# Fitting a minibinder to phosphoglycolate phosphatase

The binder covers a stretch of phosphoglycolate phosphatase from Succinivibrionaceae that runs from a helix, through a short turn, into a strand. Hydrophobic side chains line the middle of this surface, and charged ones border it.

Target sequence: MNRFDAVLFDLDGTLLDTAPDLIASCNHTLEMFNLPPVEKELLMTKVTAGMREMLKLGIEPQKQALYDIDGKMRTTFANYYTEHINDYTRAFDGIEDLIGSLRDNSIKSAVVTNKYEHMALRLMSKFDFATDFELILGCDSTSHSKPHPEPLLKAMESIGVSPDKTLYVGDHLNDIKAARAAGCKSCVALWGYGINECADPATWNSDYSACDVYALKELIFT

Starting binder: MSEEDLERFRRDAALILGPEKMRELLATLRRRRAAGASDAELDEVVREWLFTAAYRRGYRETLRKVPERGQIGKLIRYVRRLAD

Backbone model:
Amino acid sequence: MNRFDAVLFDLDGTLLDTAPDLIASCNHTLEMFNLPPVEKELLMTKVTAGMREMLKLGIEPQKQALYDIDGKMRTTFANYYTEHINDYTRAFDGIEDLIGSLRDNSIKSAVVTNKYEHMALRLMSKFDFATDFELILGCDSTSHSKPHPEPLLKAMESIGVSPDKTLYVGDHLNDIKAARAAGCKSCVALWGYGINECADPATWNSDYSACDVYALKELIFT
Amino acid sequence: MSEEDLERFRRDAALILGPEKMRELLATLRRRRAAGASDAELDEVVREWLFTAAYRRGYRETLRKVPERGQIGKLIRYVRRLAD
């Protein structure tokens, strides 16, 4: 008997190492607006917060009102990222094996991400293992996005699984909050990006945590 | 490649894309080729269109079975060559 009937995943910082392409897209955008690039390490602190927060790192706070961050800059970022969506992005070590193992054991899987649906579909299309997911939901696939429970509730309803037999895996505090509100189990992906932005993951009150994908696999199948 | 594989590819592509999306895809591939796109670039367009259509039209299971047989690249190239 399987410990879980389904495992749902965040995308960025959980399944795929997307930070290098997001960083490149941010610095390309800053250059197009005659702003200096931001150091990779600083941009890493905001990759889970989104394009707006990454761009703000490149503009002095008192000058941010002078830039069309939510308009032209956001559009430039999104267009460049979409055209270069997987230049450097790769699956984290062990992901392909994990997803195949879920399929081989009749454990359903799906993606629930705060990335826009069209970007998520375009990116996932580059990876053969993505065809194993029952569905892929972006932040615009439902009325509310994480940390709201709606996208997780929709995913579980769509694939026909109970919250108490479902694990949600993500790297950010918002993933844990969404899982708790949806009534499913949660696991922190400690290999991801969220630890660079939020307080100590031990304080997030998740059901589980895993230091890498192999530890997650062991958790699921033990 | 067997005749059985080619017939399966034809059926799978037709189910996944449907006639309207297939016509649009082939027209897109021809325009991109005329603009100098490589085979690899066209294969990426086909991959994305197949994946997106499968998820949106409810033919995900059809697409999933192709990777299980190790034939996703062959399906992609089959569709690309329809535009030649």

The binder has 84 residues, so every residue numbered above 100 here belongs to the target and all others to the binder. All structures and binding outcomes are computed, not measured. Each variant is compared with the baseline, the best design so far.

## The target's helix and the turn beyond it

T52S and E68S alter residues that only graze the target, at L121 and R103 respectively. This form is predicted to perform worse than the baseline. No reliable pose emerges, and such faint original contacts do little to explain the loss.

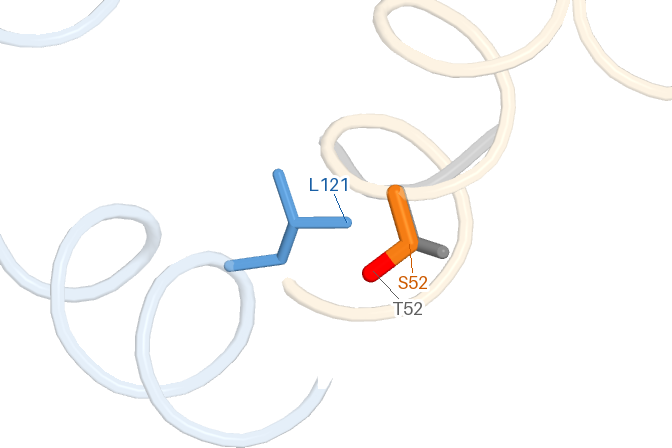
T52S beside target L121, with the old side chain gray, the new one orange and target residues blue. In every panel, a dashed line is a polar contact in that particular model; only those that persist from model to model count as bonds in the text.

R47I and E48A replace neighbors in the binder's third helix. R47 lies against S125 and forms a salt bridge with D128, while E48 both touches and pairs with R122. Together the mutations produce a large predicted loss in binding. The binder cannot be placed confidently, plausibly because neither new side chain can pair with a charge.

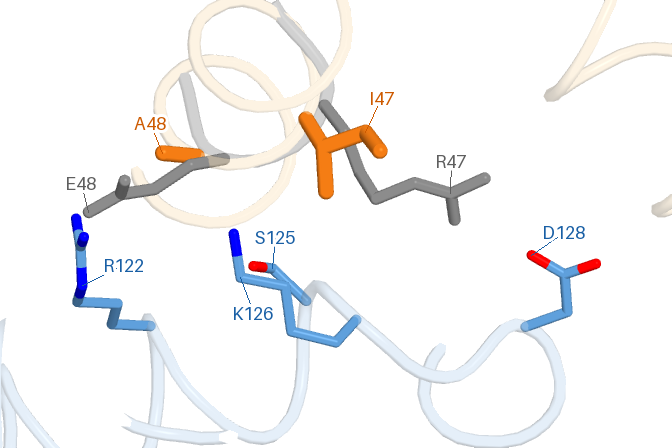
R47I and E48A, overlaid on the baseline's pose, near target R122, S125 and D128.

Next come P67W, where proline rests on T131, and E68P, at the loop residue grazing R103. This variant is predicted to outperform the baseline and takes its place. W67 covers D128 and T131 and hydrogen-bonds to the D128 backbone, while P68 makes no lasting contact. Elsewhere, R56 settles against L121, and R47 trades its packing on S125 for a backbone hydrogen bond. Tryptophan's broad ring and NH donor offer a likely explanation, though P68 may contribute.

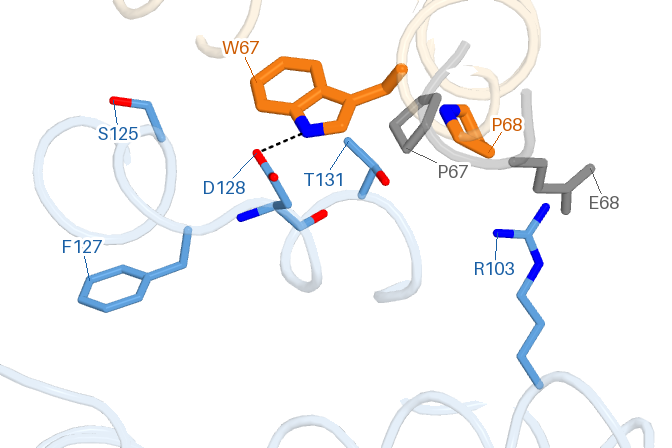
P67W and E68P with target R103, D128 and T131.

R47D reverses the charge of the residue bonded to D128 and the S125 backbone. Its predicted binding is far worse than the baseline's, and no dependable pose is found. Aspartate probably repels D128, and it cannot donate arginine's hydrogen bond.

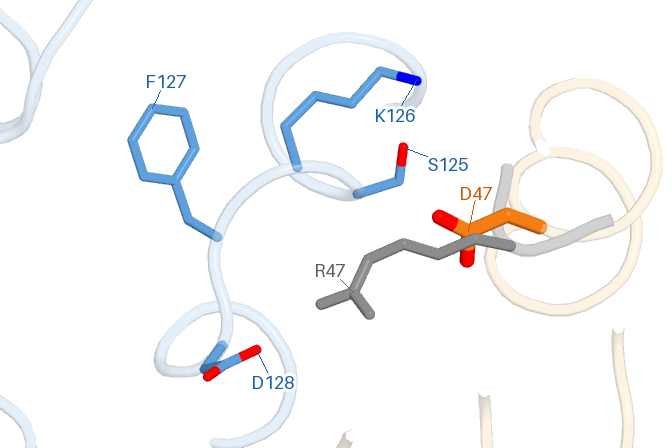
R47D near target S125 and D128.

## Across the hydrophobic patch and back to the turn

E48L, Y55V and R64F span the interface. E48 pairs with R122, and R64 touches T131 and pairs with E134. Y55 lies on L121, L135 and I136 and hydrogen-bonds to the backbone of A130 and F133. The combination produces a large predicted loss and leaves the pose uncertain. Salt bridges and an aromatic ring disappear together, so no single mutation can be blamed.

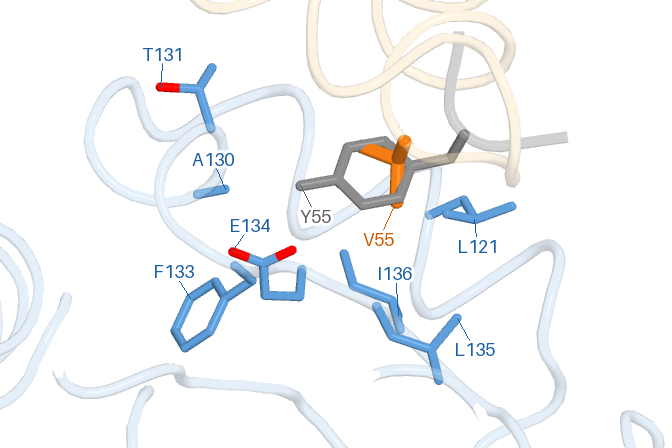
Y55V amid target L121, A130, F133, L135 and I136.

W67Q replaces the ring that covers D128 and T131 and bonds to the D128 backbone. The variant is expected to underperform the baseline. Glutamine still touches both residues but lacks the hydrogen bond. R56 also leaves L121, and R64 sits near the like-charged R103. A flexible amide seems a poor substitute for the rigid ring.

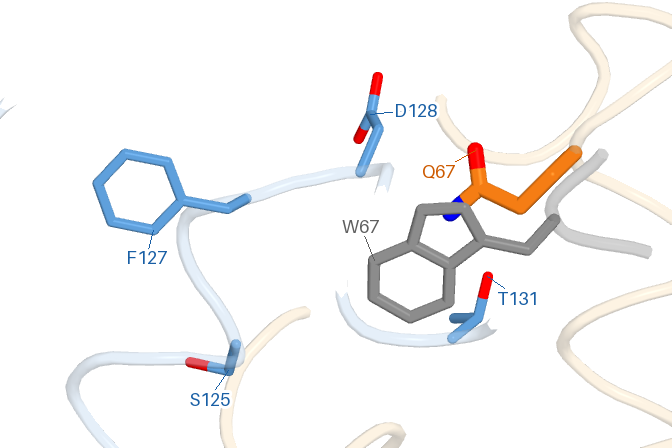
W67Q beside target D128 and T131.

W67H puts a smaller ring at the same spot over D128 and T131. This form is also predicted to perform worse than the baseline. Histidine holds no steady contact and R56 again leaves L121, although R69 now meets F129. Together, these substitutions suggest that tryptophan's size and reach matter.

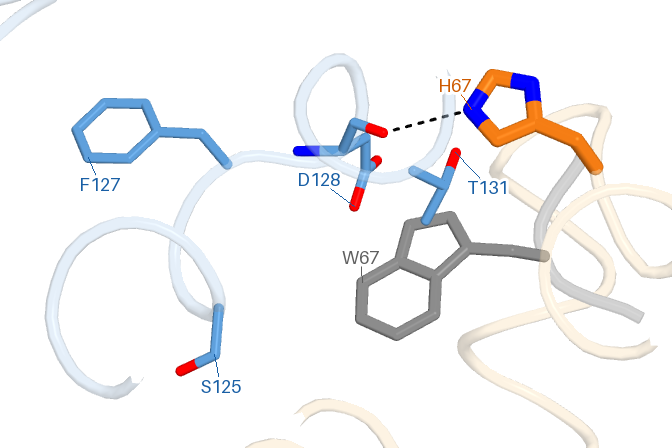
W67H with target D128 and T131.

R47F, E48V and R64K change the partners of D128, R122 and E134, respectively. They produce a large predicted loss in binding, with no trustworthy pose. Lysine keeps the charge at 64, so the hydrophobic replacements at 47 and 48 are the likelier cause, though neither is isolated here.

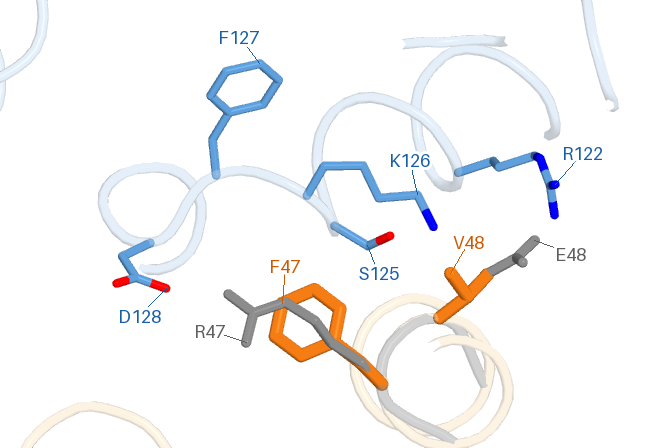
R47F and E48V, overlaid on the baseline's pose, near target R122, S125 and D128.

## Along the edge of the strand

Y55F removes the hydroxyl from the ring that sits on L121, L135 and I136. It comes with R60Q, at a residue touching E134 and bonding to its backbone, and G73K, which has no steady target contact. The variant is predicted to outperform the baseline and replaces it. F55 gives up the backbone hydrogen bonds but keeps the packing and extends it to F133. Q60 preserves the E134 contacts, and K73 adds none. A wholly nonpolar ring may suit this patch better, but the gain belongs to the whole set.

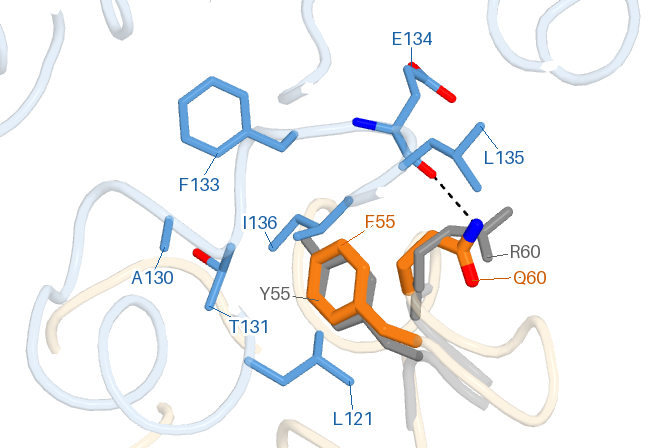
Y55F and R60Q with target L121, F133, E134, L135 and I136.

F51M alters the ring nestled among L121, M124, S125, A130, T131 and I136. Alongside it, Q60L changes the residue bonded to the E134 backbone, and R64A shortens one that touches T131 and D132 and pairs with E134. Predicted binding is far worse than the baseline's, and the pose is unresolved. Methionine may fill the site less well, but the lost polar groups could matter as much.

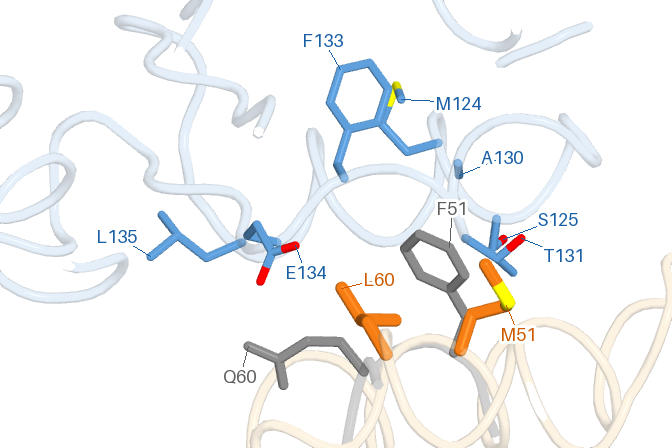
F51M and Q60L near target M124, A130, T131 and E134.

## Around the charged rim

R47Y puts an aromatic ring in place of the arginine bonded to D128 and the S125 backbone. It produces a predicted loss in binding. Tyrosine merely brushes S125 and T131 and makes neither bond. Its milder penalty compared with aspartate fits the idea that removing the positive charge hurts, and reversing it hurts more.

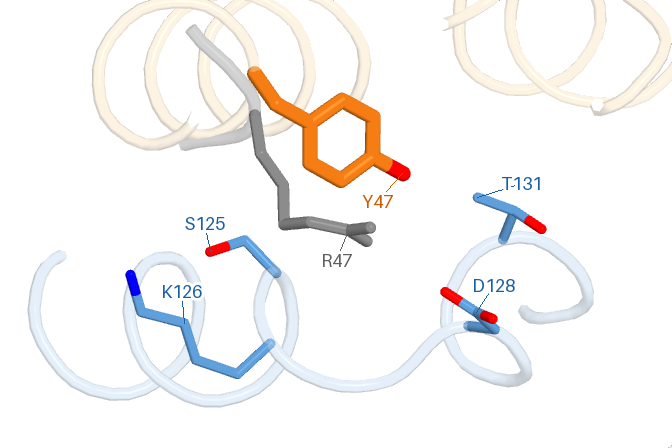
R47Y beside target S125, D128 and T131.

Q60R restores the starting residue against E134, while Q71A changes one without steady target contact. The variant is expected to underperform the baseline. R60 makes the same contacts as glutamine, A71 makes none, and R64 slips off D132. These small shifts leave the cause unclear.

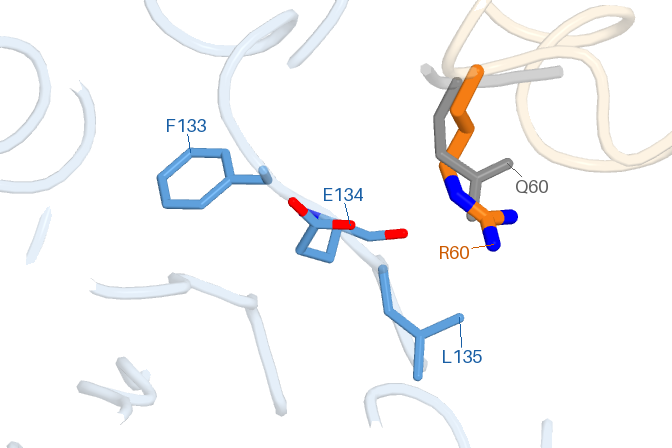
Q60R next to target F133, E134 and L135.

E44N neutralizes the residue that forms a salt bridge with K126. This form is predicted to perform on a par with the baseline, so E44 stays. Asparagine hardly reaches K126, suggesting that this bridge adds little, perhaps because water competes for both charges.

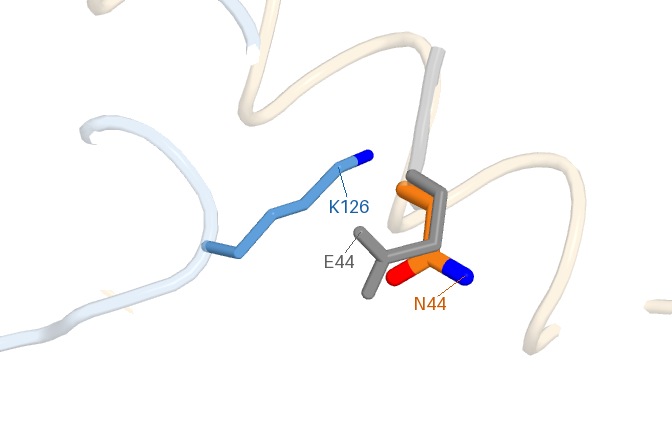
E44N facing target K126.

E48W swaps the acid paired with R122 for a large ring. It produces a predicted loss in binding. Tryptophan still lies against R122, but the salt bridge is gone, and packing apparently cannot make up for it.

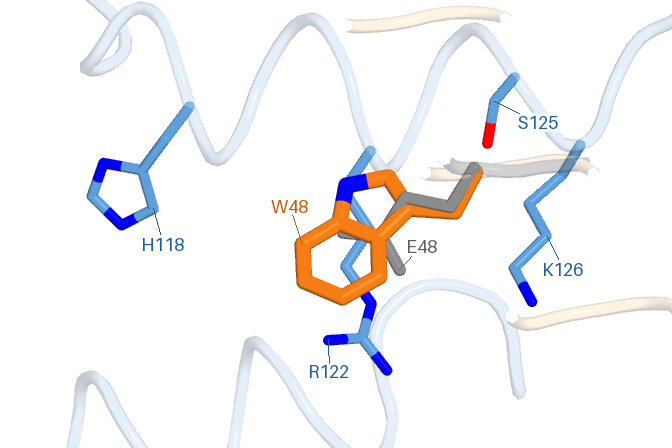
E48W near target H118 and R122.

## Where the binder's third and fourth helices meet

F55Q replaces the ring on L121, F133, L135 and I136, while R56K changes the residue that pairs with E117 and touches L121. The variant is predicted to fall far below the baseline. Q55 loses F133 but keeps its other neighbors, and K56 keeps the salt bridge but leaves L121. A polar amide among hydrophobic residues is a likely cost, although R56K may share responsibility.

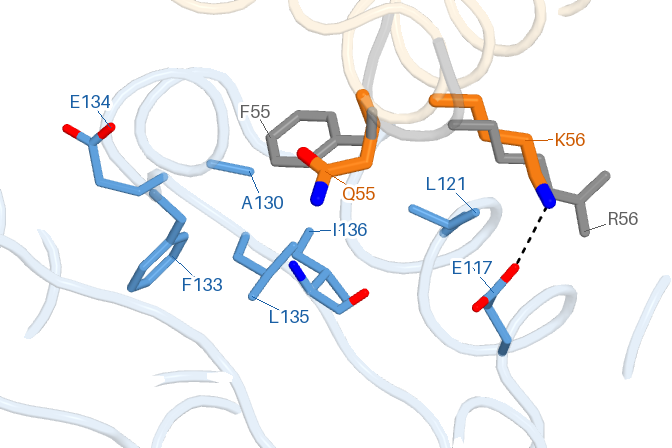
F55Q and R56K with target E117, L121, F133, L135 and I136.

Y59Q changes a fourth-helix residue with no steady hold on the target. This form is predicted to perform better than the baseline and is adopted. Q59 makes no steady contact either, but T52 now packs against L121 and W67 gains a hydrogen bond to D128, while R64 leaves D132. The benefit seems indirect, perhaps reflecting how the binder's helices settle.

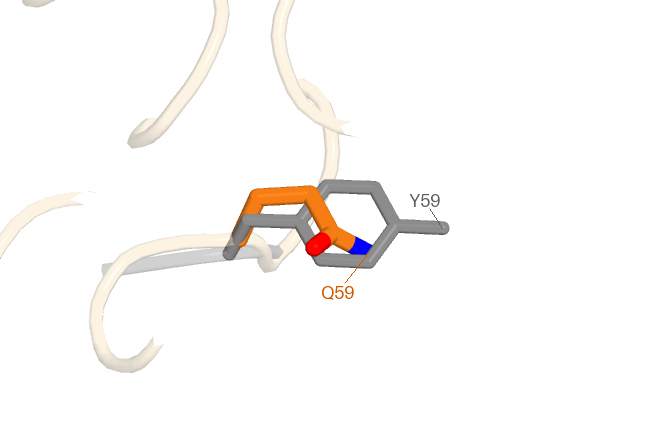
Y59Q, with no target residue close enough to be drawn.

## What the target asks of a binder

The best design carries Y55F, Y59Q, R60Q, P67W, E68P and G73K. It has a confidently modelled interface and is predicted to bind far better than the starting binder.

Final binder: MSEEDLERFRRDAALILGPEKMRELLATLRRRRAAGASDAELDEVVREWLFTAAFRRGQQETLRKVWPRGQIKKLIRYVRRLAD

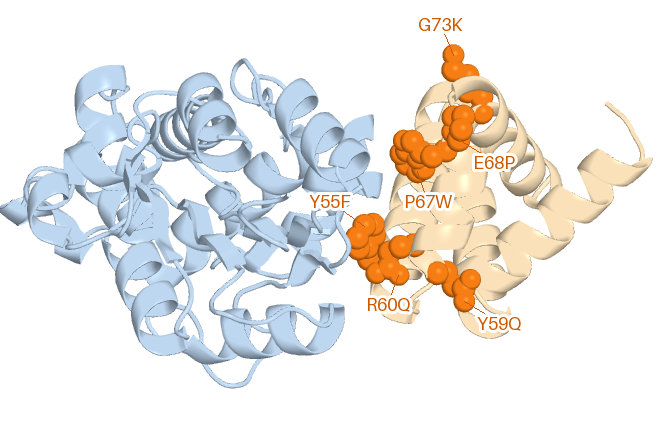
The final complex, with the target pale blue, the binder pale orange and side chains that differ from the start as orange spheres.

The predictions favor an aromatic center, with F51 and F55 covering the patch around the target's L121 and I136, and T52 and L63 packing nearby. They favor tryptophan at 67, over D128 and T131, rather than glutamine or histidine.

At the rim, they favor a positive R47 facing D128 and a negative E48 facing R122, whereas the charge at 44 appears dispensable. R56 pairs with E117, and Q60 and R64 donate hydrogen bonds to the target's backbone, though none of these was tested alone. Away from direct contact, glutamine is preferred to tyrosine at 59.

The predictions argue against placing an acid at 47 or trading the charges at 47 and 48 for hydrophobic bulk. They also discourage giving up the rings at 51 and 55, although that evidence comes only from combined mutations.